# Editing an antibody Fv against limonene-1,2-epoxide hydrolase

Target, limonene-1,2-epoxide hydrolase (residues unprefixed): MSIDNERVVRDFLGAMGPTPADIGAAVDRFLTEDCVWENPGSPVCRGREQIMALMPPAFAQLVVRFRSVAVTGDTVLVERVEDMLRTDGTPIAANLKVAAAFELRDGRISAWRDYFDITRLISESEDTAG

Starting Fv (heavy chain H:, light chain L:, each numbered sequentially): VH: QVQLQESGPGLVKPSETLSLTCTVSGFSVSESWIHWVRQAPGKGLEWLGVINYADYKYYNTPFTSRLTISVDTSKNQFSLKLSSVTAADTAVYYCARYKFTVLDHWGQGTLVTVSS VL: EIVLTQSPDFQSVTPKEKVTITCRASQSVNNAWHWYQQKPDQSPKLLIKHLSYRESGIPSRFSGSGSGTDFTLTINSLEAEDAATYYCQQTYDLLPTFGQGTKLEIK

Computed backbone of the complex, before any changes:
Amino acid sequence: MSIDNERVVRDFLGAMGPTPADIGAAVDRFLTEDCVWENPGSPVCRGREQIMALMPPAFAQLVVRFRSVAVTGDTVLVERVEDMLRTDGTPIAANLKVAAAFELRDGRISAWRDYFDITRLISESEDTAG
Amino acid sequence: QVQLQESGPGLVKPSETLSLTCTVSGFSVSESWIHWVRQAPGKGLEWLGVINYADYKYYNTPFTSRLTISVDTSKNQFSLKLSSVTAADTAVYYCARYKFTVLDHWGQGTLVTVSS
Amino acid sequence: EIVLTQSPDFQSVTPKEKVTITCRASQSVNNAWHWYQQKPDQSPKLLIKHLSYRESGIPSRFSGSGSGTDFTLTINSLEAEDAATYYCQQTYDLLPTFGQGTKLEIK
């Protein structure tokens, strides 16, 4: 049975939550041990341990609305809109437009590169002061 | 509003342990990480390590055997211990709030002198 | 470790001049690049974040630019209060690093 790389990526993003433990399980299941994560809100993470450690501490759930998905070889390109939610369901960020590239190896994600406007994330998080 | 305050003894003897606290207020500890940075007199900034509210921590490589960073979320306090100090550890020690890769608020700093 | 090398180490400057401070990274670091200002006997203050965004309250005479390995802090029409030491920082890597600092003094 051949591996459907698009399905792997969709399933990974759909498995991110609703608890931090569920995010950990998704990372363990869908990412290679040496996966490289590049995200404007975090340092480059190399391997699943760093990926888990450097996610925002309050982050519990990713809710994804796919716009376009394309596959070329072992790469899946995704255009999506997402909400990053806390455990209590309140947003860390809402309606964030994200473009991404996922590289896959043997049915697991080996690279995850997100592209988005970091000022959206910074300004929304600062509104929680006081 | 956002405040960080370092505190600890100003003088530490060689070979002993340097202990500092960083007390924070005006922001959610659960959504922020605290970095420790030091600055020897007349020198530049040296990054020591980071900790978050859930006790995840990462240390700069030269300090991994001597440095311990910890958090007490009930007191909004972060702590740093550096063992086996020498004169080379004389510095102003800062704690700073980290959000989305930037250190946007810094404490005032506290000078620690290592001397007999 | 990503090494950041600033230039110059020191510069004596005249008010109202344009001042340029450069910083070179030992490898490409995308836009995870920040600048801090430190006045004598004070803690560092965030000046420019994520390459080119001024922190709230920072005057518009400060700007940041660059790409790849070469980054620049520019101060248009320097003021006397800008006498300080300036540090670049990358946070692309898990181990953040600072440049060695550039000290500006007013003539």

All structures and binding changes here are computational predictions, not laboratory measurements.

## Step 1: H:Y56N + H:T101L

Q: What do asparagine in CDR-H2 and leucine in CDR-H3 do?

A: Computed binding holds steady. H:N56 touches A53 as the tyrosine did. H:L101 adds P43 to its G41 and S42 contacts, but contacts with P57 and Q50 disappear elsewhere. The start remains the running best.

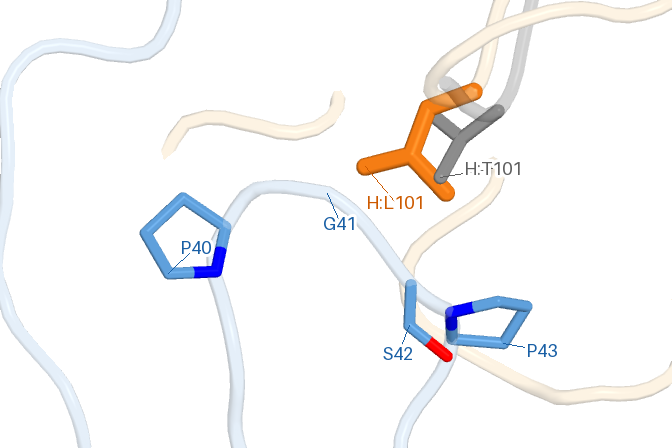
H:T101L beside G41, S42 and P43, with the old side chain gray, the new one orange and target residues blue. Only one of the repeated predictions is pictured each time, with dashes for its possible hydrogen bonds; the text goes by what most predictions agree on, which may be fewer bonds.

## Step 2: H:V29I + H:W33Q + H:Y56N + H:F100R

Q: What if three aromatics turn polar and a valine lengthens?

A: Predicted affinity is about the same, so nothing is kept. The pose shifts, H:Q33 hydrogen-bonds to the L54 backbone, and H:R100 forms a salt bridge with E124. Losing phenylalanine's packing against G41, I122 and S125 may offset these gains.

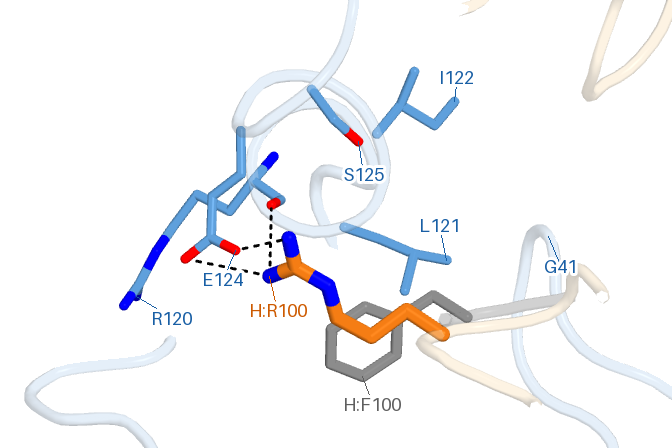
H:F100R near L121, I122 and E124.

## Step 3: H:S30K + H:S32V + H:W33Q + H:F100R

Q: How do that glutamine and arginine fare with two CDR-H1 serines replaced?

A: Computed binding goes up, making this the running best. In a shifted pose, H:K30 packs against A58 and bonds to it backbone to backbone, while H:V32 grazes P57. H:Q33 again bonds to the L54 backbone, and H:R100 rests on L121. Comparison with step 2 suggests the serine replacements help, though neither is isolated.

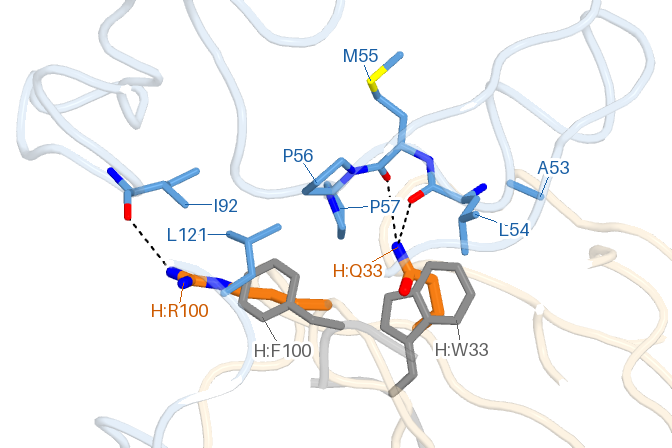
H:W33Q + H:F100R with L54, P57 and L121.

## Step 4: H:Y98W + L:D93E

Q: What follows from a larger CDR-H3 ring and a longer CDR-L3 acid?

A: The pair is expected to enhance affinity and joins the running best. H:W98 meets P43 and L54 as tyrosine did, perhaps covering these nonpolar residues more fully. L:E93 only brushes the target. Elsewhere, H:Q33 and H:Y53 gain hydrogen bonds to the A53 and P57 backbones, respectively.

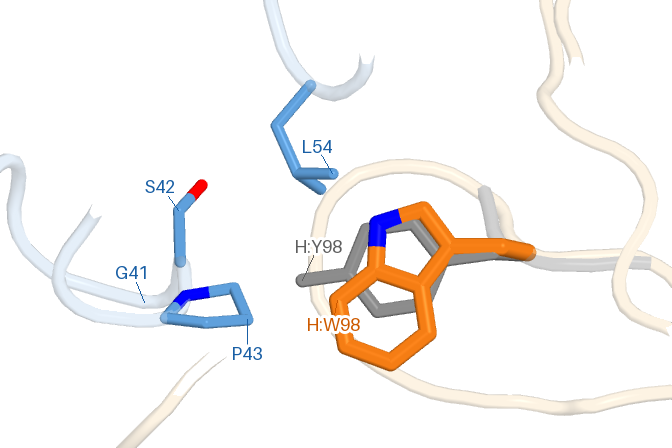
H:Y98W beside P43 and L54.

## Step 5: H:T101L + L:E55F

Q: What about more hydrophobic side chains in CDR-H3 and CDR-L2?

A: Computed binding stays level, and neither is kept. H:L101 trades L121 for S42 and I122. L:F55 removes a negative charge near E126 and contacts E124, but H:R97 loses its salt bridge to D127.

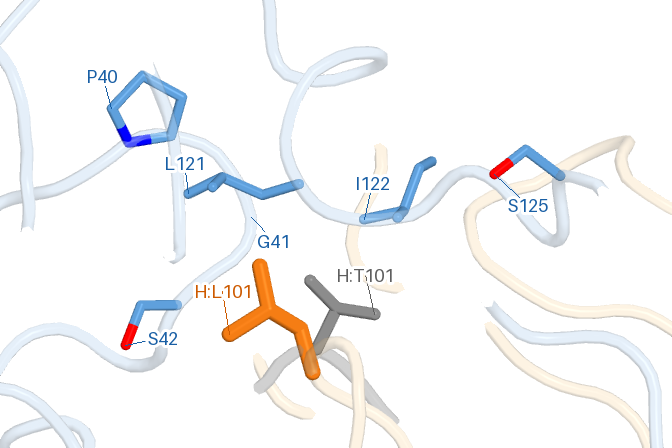
H:T101L among G41, S42, L121 and I122.

## Step 6: H:K57T + H:W98N + H:R100N + L:R54H

Q: What happens when four large side chains become smaller polar ones?

A: Computed binding goes down, and the set is dropped. H:K57 and L:R54 were peripheral, whereas H:W98 covered P43 and L54, and H:R100 lay against P56 and L121. Neither asparagine holds a steady contact in the shifted pose, so lost CDR-H3 packing is a likely cause.

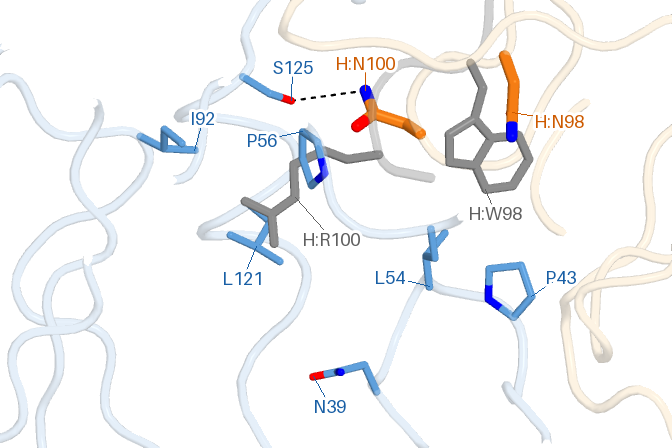
H:R100N + H:W98N with P43, L54, P56 and L121.

## Step 7: H:K57M + H:Y58H + H:R100V + L:Y92R

Q: Does moving positive charge from the heavy chain to CDR-L3 matter?

A: Predicted affinity hardly moves, so the running best stands. H:V100 retains L121, H:H58 hydrogen-bonds to E49 and Q50, and H:M57 stays peripheral. L:R92 keeps the backbone bond to V44 and pairs with E38. Preserved contacts may explain the tolerance.

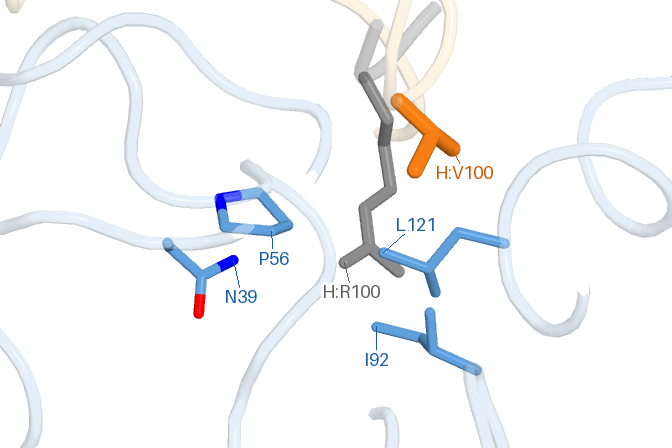
H:R100V near P56 and L121.

## Step 8: H:V32A + H:V50D + L:Y53F + L:L94I

Q: How does an acid in CDR-H2 fare alongside three conservative edits?

A: The set is expected to reduce affinity sharply and is discarded. H:V50 packed against L54, while aspartate makes no steady contact. A charge beside this nonpolar patch is the likeliest problem, since L:F53 and L:I94 keep their partners and H:A32 loses only a glancing contact.

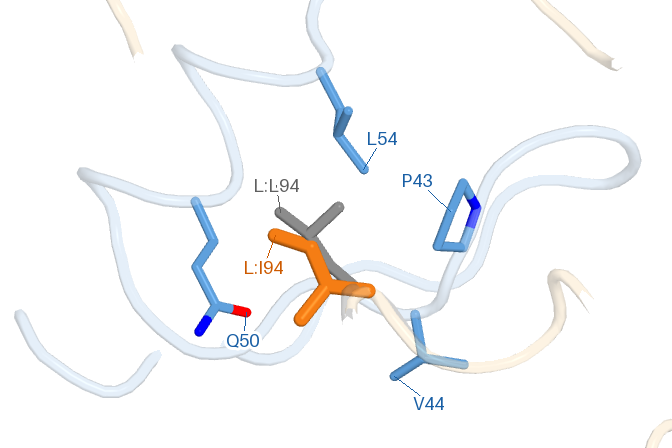
L:L94I beside Q50 and L54.

## Step 9: H:E31L + H:Y58W + H:R100K + L:L94V

Q: What if a CDR-H1 acid becomes leucine, with like-for-like swaps elsewhere?

A: Computed binding falls, so none is kept. H:L31 touches A58 but cannot form the R86 salt bridge. H:W58 loses tyrosine's hydrogen bond to Q50, and H:K100 gives up arginine's packing. These losses apparently outweigh L:V94's new contacts with V44 and C45.

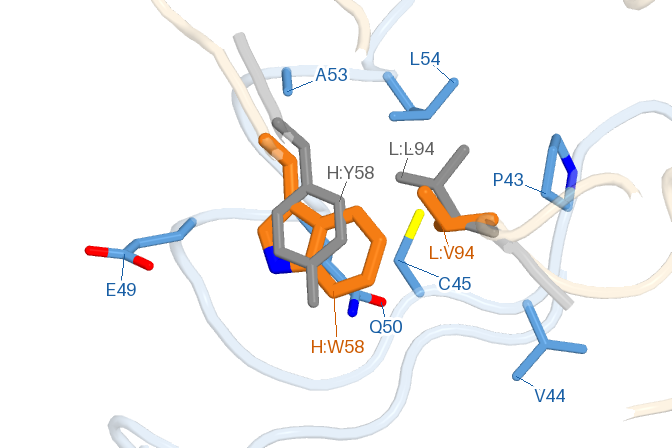
L:L94V + H:Y58W with V44, C45, E49 and Q50.

## Step 10: H:Y53F + H:R97K + L:Y92L + L:E93A

Q: What comes of removing two hydroxyls and an acid while swapping arginine for lysine?

A: This is expected to reduce affinity and is set aside. H:F53 loses the P57 hydrogen bond and H:K97 the D127 salt bridge, while L:L92 retains V44 and L:A93 remains marginal. Step 5 lost both bonds without penalty, so they alone do not explain the decline.

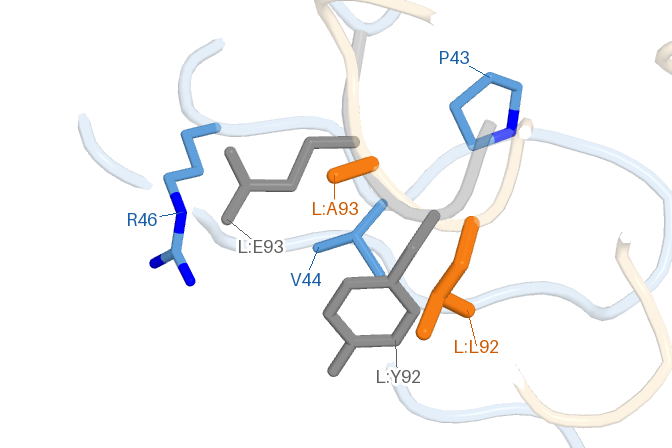
L:Y92L + L:E93A beside P43, V44 and R46.

## Step 11: H:Y53W + L:E55F

Q: What does extra aromatic bulk in CDR-H2 and CDR-L2 do?

A: Computed binding is essentially unchanged, and the pair is not adopted. H:W53 preserves tyrosine's packing and hydrogen bond with P57. L:F55 lies against E126, but relieving the like-charge pairing again brings no net gain.

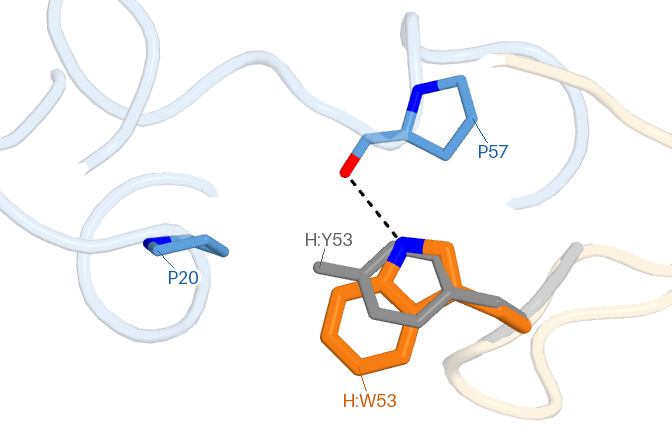
H:Y53W with P20 and P57.

## Step 12: H:Y56N + H:K99Y + H:T101Y + L:T91S

Q: How do two CDR-H3 tyrosines fare with smaller residues elsewhere?

A: Computed binding goes down, and the running best stays. H:Y99 forfeits lysine's D127 salt bridge, while H:N56 and L:S91 keep their neighbors. H:Y101 adds S42 and I118, yet H:Q33 and H:Y53 release P57. No single cause stands out.

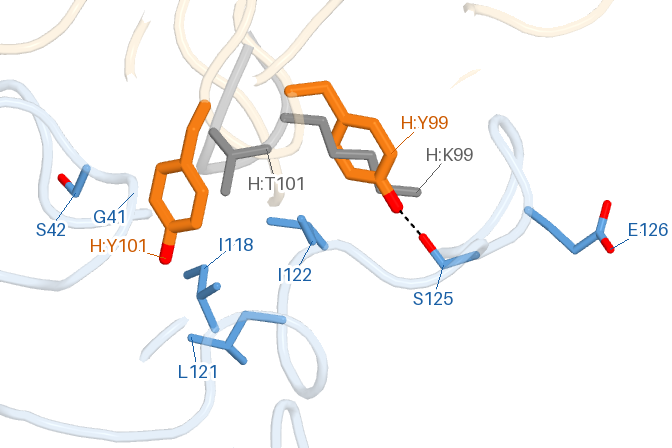
H:T101Y + H:K99Y with G41, I118, L121 and S125.

## Step 13: H:R97G + L:E55D

Q: What if CDR-H3 loses an arginine and the CDR-L2 acid shortens?

A: Predicted affinity is similar, and neither edit is carried forward. Both new residues lack steady target contacts. The H:R97 salt bridge to D127 may be dispensable, or its loss may be balanced by withdrawing the acid from E126.

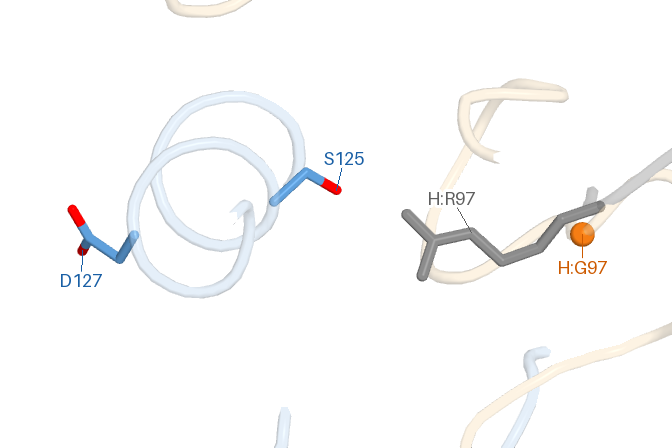
H:R97G near S125 and D127.

## Step 14: H:K99Y + L:H50I

Q: What does tyrosine at H:99 do when paired with isoleucine in CDR-L2?

A: Computed binding stays about even, so neither is kept. H:Y99 again loses D127, and L:I50 holds I122 while exchanging G41 for I118. This suggests H:K99Y alone does not account for step 12.

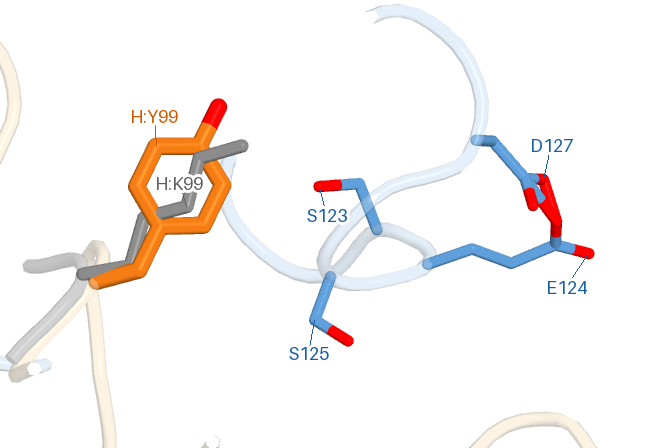
H:K99Y near E124, S125 and D127.

## Step 15: H:Y53R + H:Y56F + L:T91A + L:E93F

Q: What if CDR-H2 gains a charge and CDR-L3 turns more hydrophobic?

A: Computed binding drops steeply, and the set is rejected. H:R53 leaves P57 for P20 and L:F93 settles against V44, while H:F56 and L:A91 keep their neighbors. The pose shifts and both D127 salt bridges break. Losing the ring against proline or adding CDR-L3 bulk could be responsible.

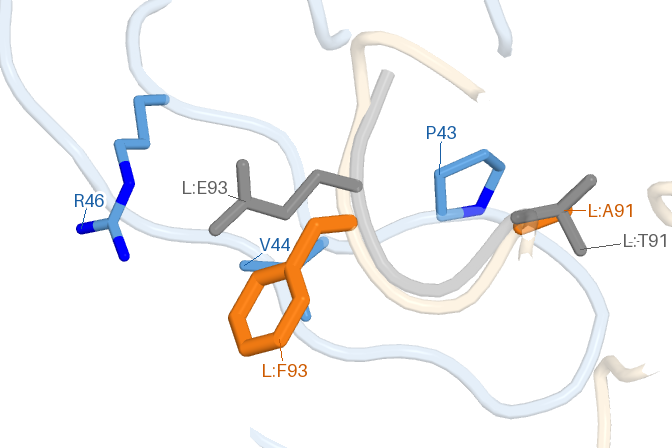
L:E93F + L:T91A beside P43, V44 and R46.

## Step 16: H:E31T + H:Q33V + H:Y56M + H:Y58W

Q: How do less polar CDR-H1 and CDR-H2 loops fare?

A: They are expected to reduce affinity greatly and are not kept. H:V33 still touches P57 but lacks the amide that bonded to the A53 and M55 backbones. H:T31 loses the R86 salt bridge and H:W58 the Q50 hydrogen bond. H:M56's added packing against A53 seems a poor substitute for these polar links.

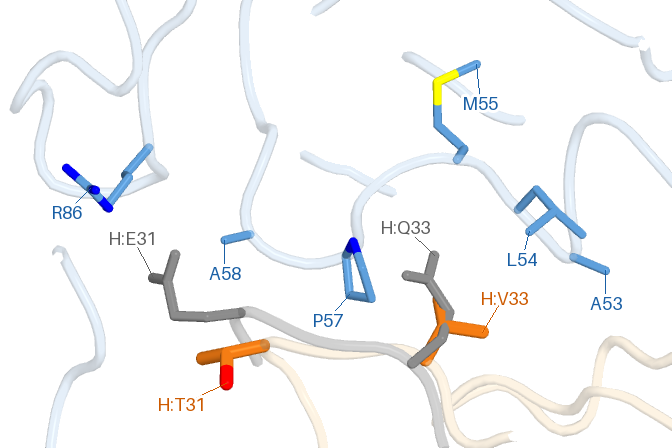
H:Q33V + H:E31T with A53, M55, P57 and R86.

## Step 17: L:K49V + L:E93V

Q: What do valines do in the light-chain framework and CDR-L3?

A: Computed binding declines, so both are dropped. L:K49 packed against I122, bonded to its backbone and paired with E126; short, uncharged valine does none of this. That probably matters more than replacing the peripheral L:E93, though the edits are not separated.

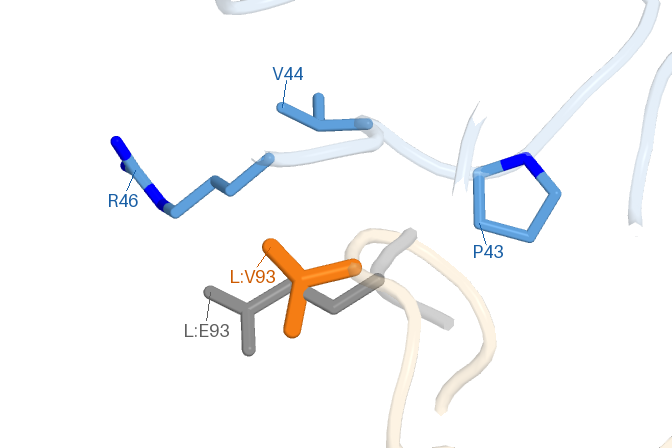
L:E93V beside P43, V44 and R46.

## The overall best: H:S30K + H:S32V + H:W33Q + H:Y98W + H:F100R + L:D93E

The design from step 4, which includes the edits of step 3, is predicted to bind far better than the start.

Final Fv: VH: QVQLQESGPGLVKPSETLSLTCTVSGFSVKEVQIHWVRQAPGKGLEWLGVINYADYKYYNTPFTSRLTISVDTSKNQFSLKLSSVTAADTAVYYCARWKRTVLDHWGQGTLVTVSS VL: EIVLTQSPDFQSVTPKEKVTITCRASQSVNNAWHWYQQKPDQSPKLLIKHLSYRESGIPSRFSGSGSGTDFTLTINSLEAEDAATYYCQQTYELLPTFGQGTKLEIK

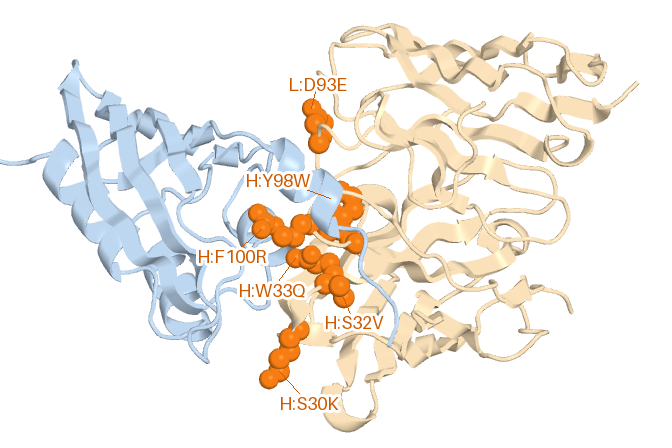
The final complex, with the target pale blue, the binder pale orange and changed side chains as orange spheres.

## What this target wants

The predictions favor nonpolar cover for P43 and L54: a large aromatic at H:98, with aliphatic residues at H:50 and L:94. Along the M52 to A58 stretch, they favor hydrogen bonds to the target's backbone, notably from glutamine at H:33, and an aromatic at H:53 against P57.

Around this core, the favored arrangement has an acid at H:31 for R86, tyrosine or histidine at H:58 for Q50, and lysine at L:49 for I122 and E126. Arginine or valine at H:100 can cover L121. L:92 holds V44 through its backbone with varied side chains, and either D127 salt bridge appears individually expendable.

The predictions argue against charge at H:50 or H:53, small polar residues at H:98 and H:100 together, and stripping the polar links to R86, Q50 and the target backbone. Nonpolar residues at L:93 appear only in designs with lower computed binding. Because every step combines edits, each preference remains an inference.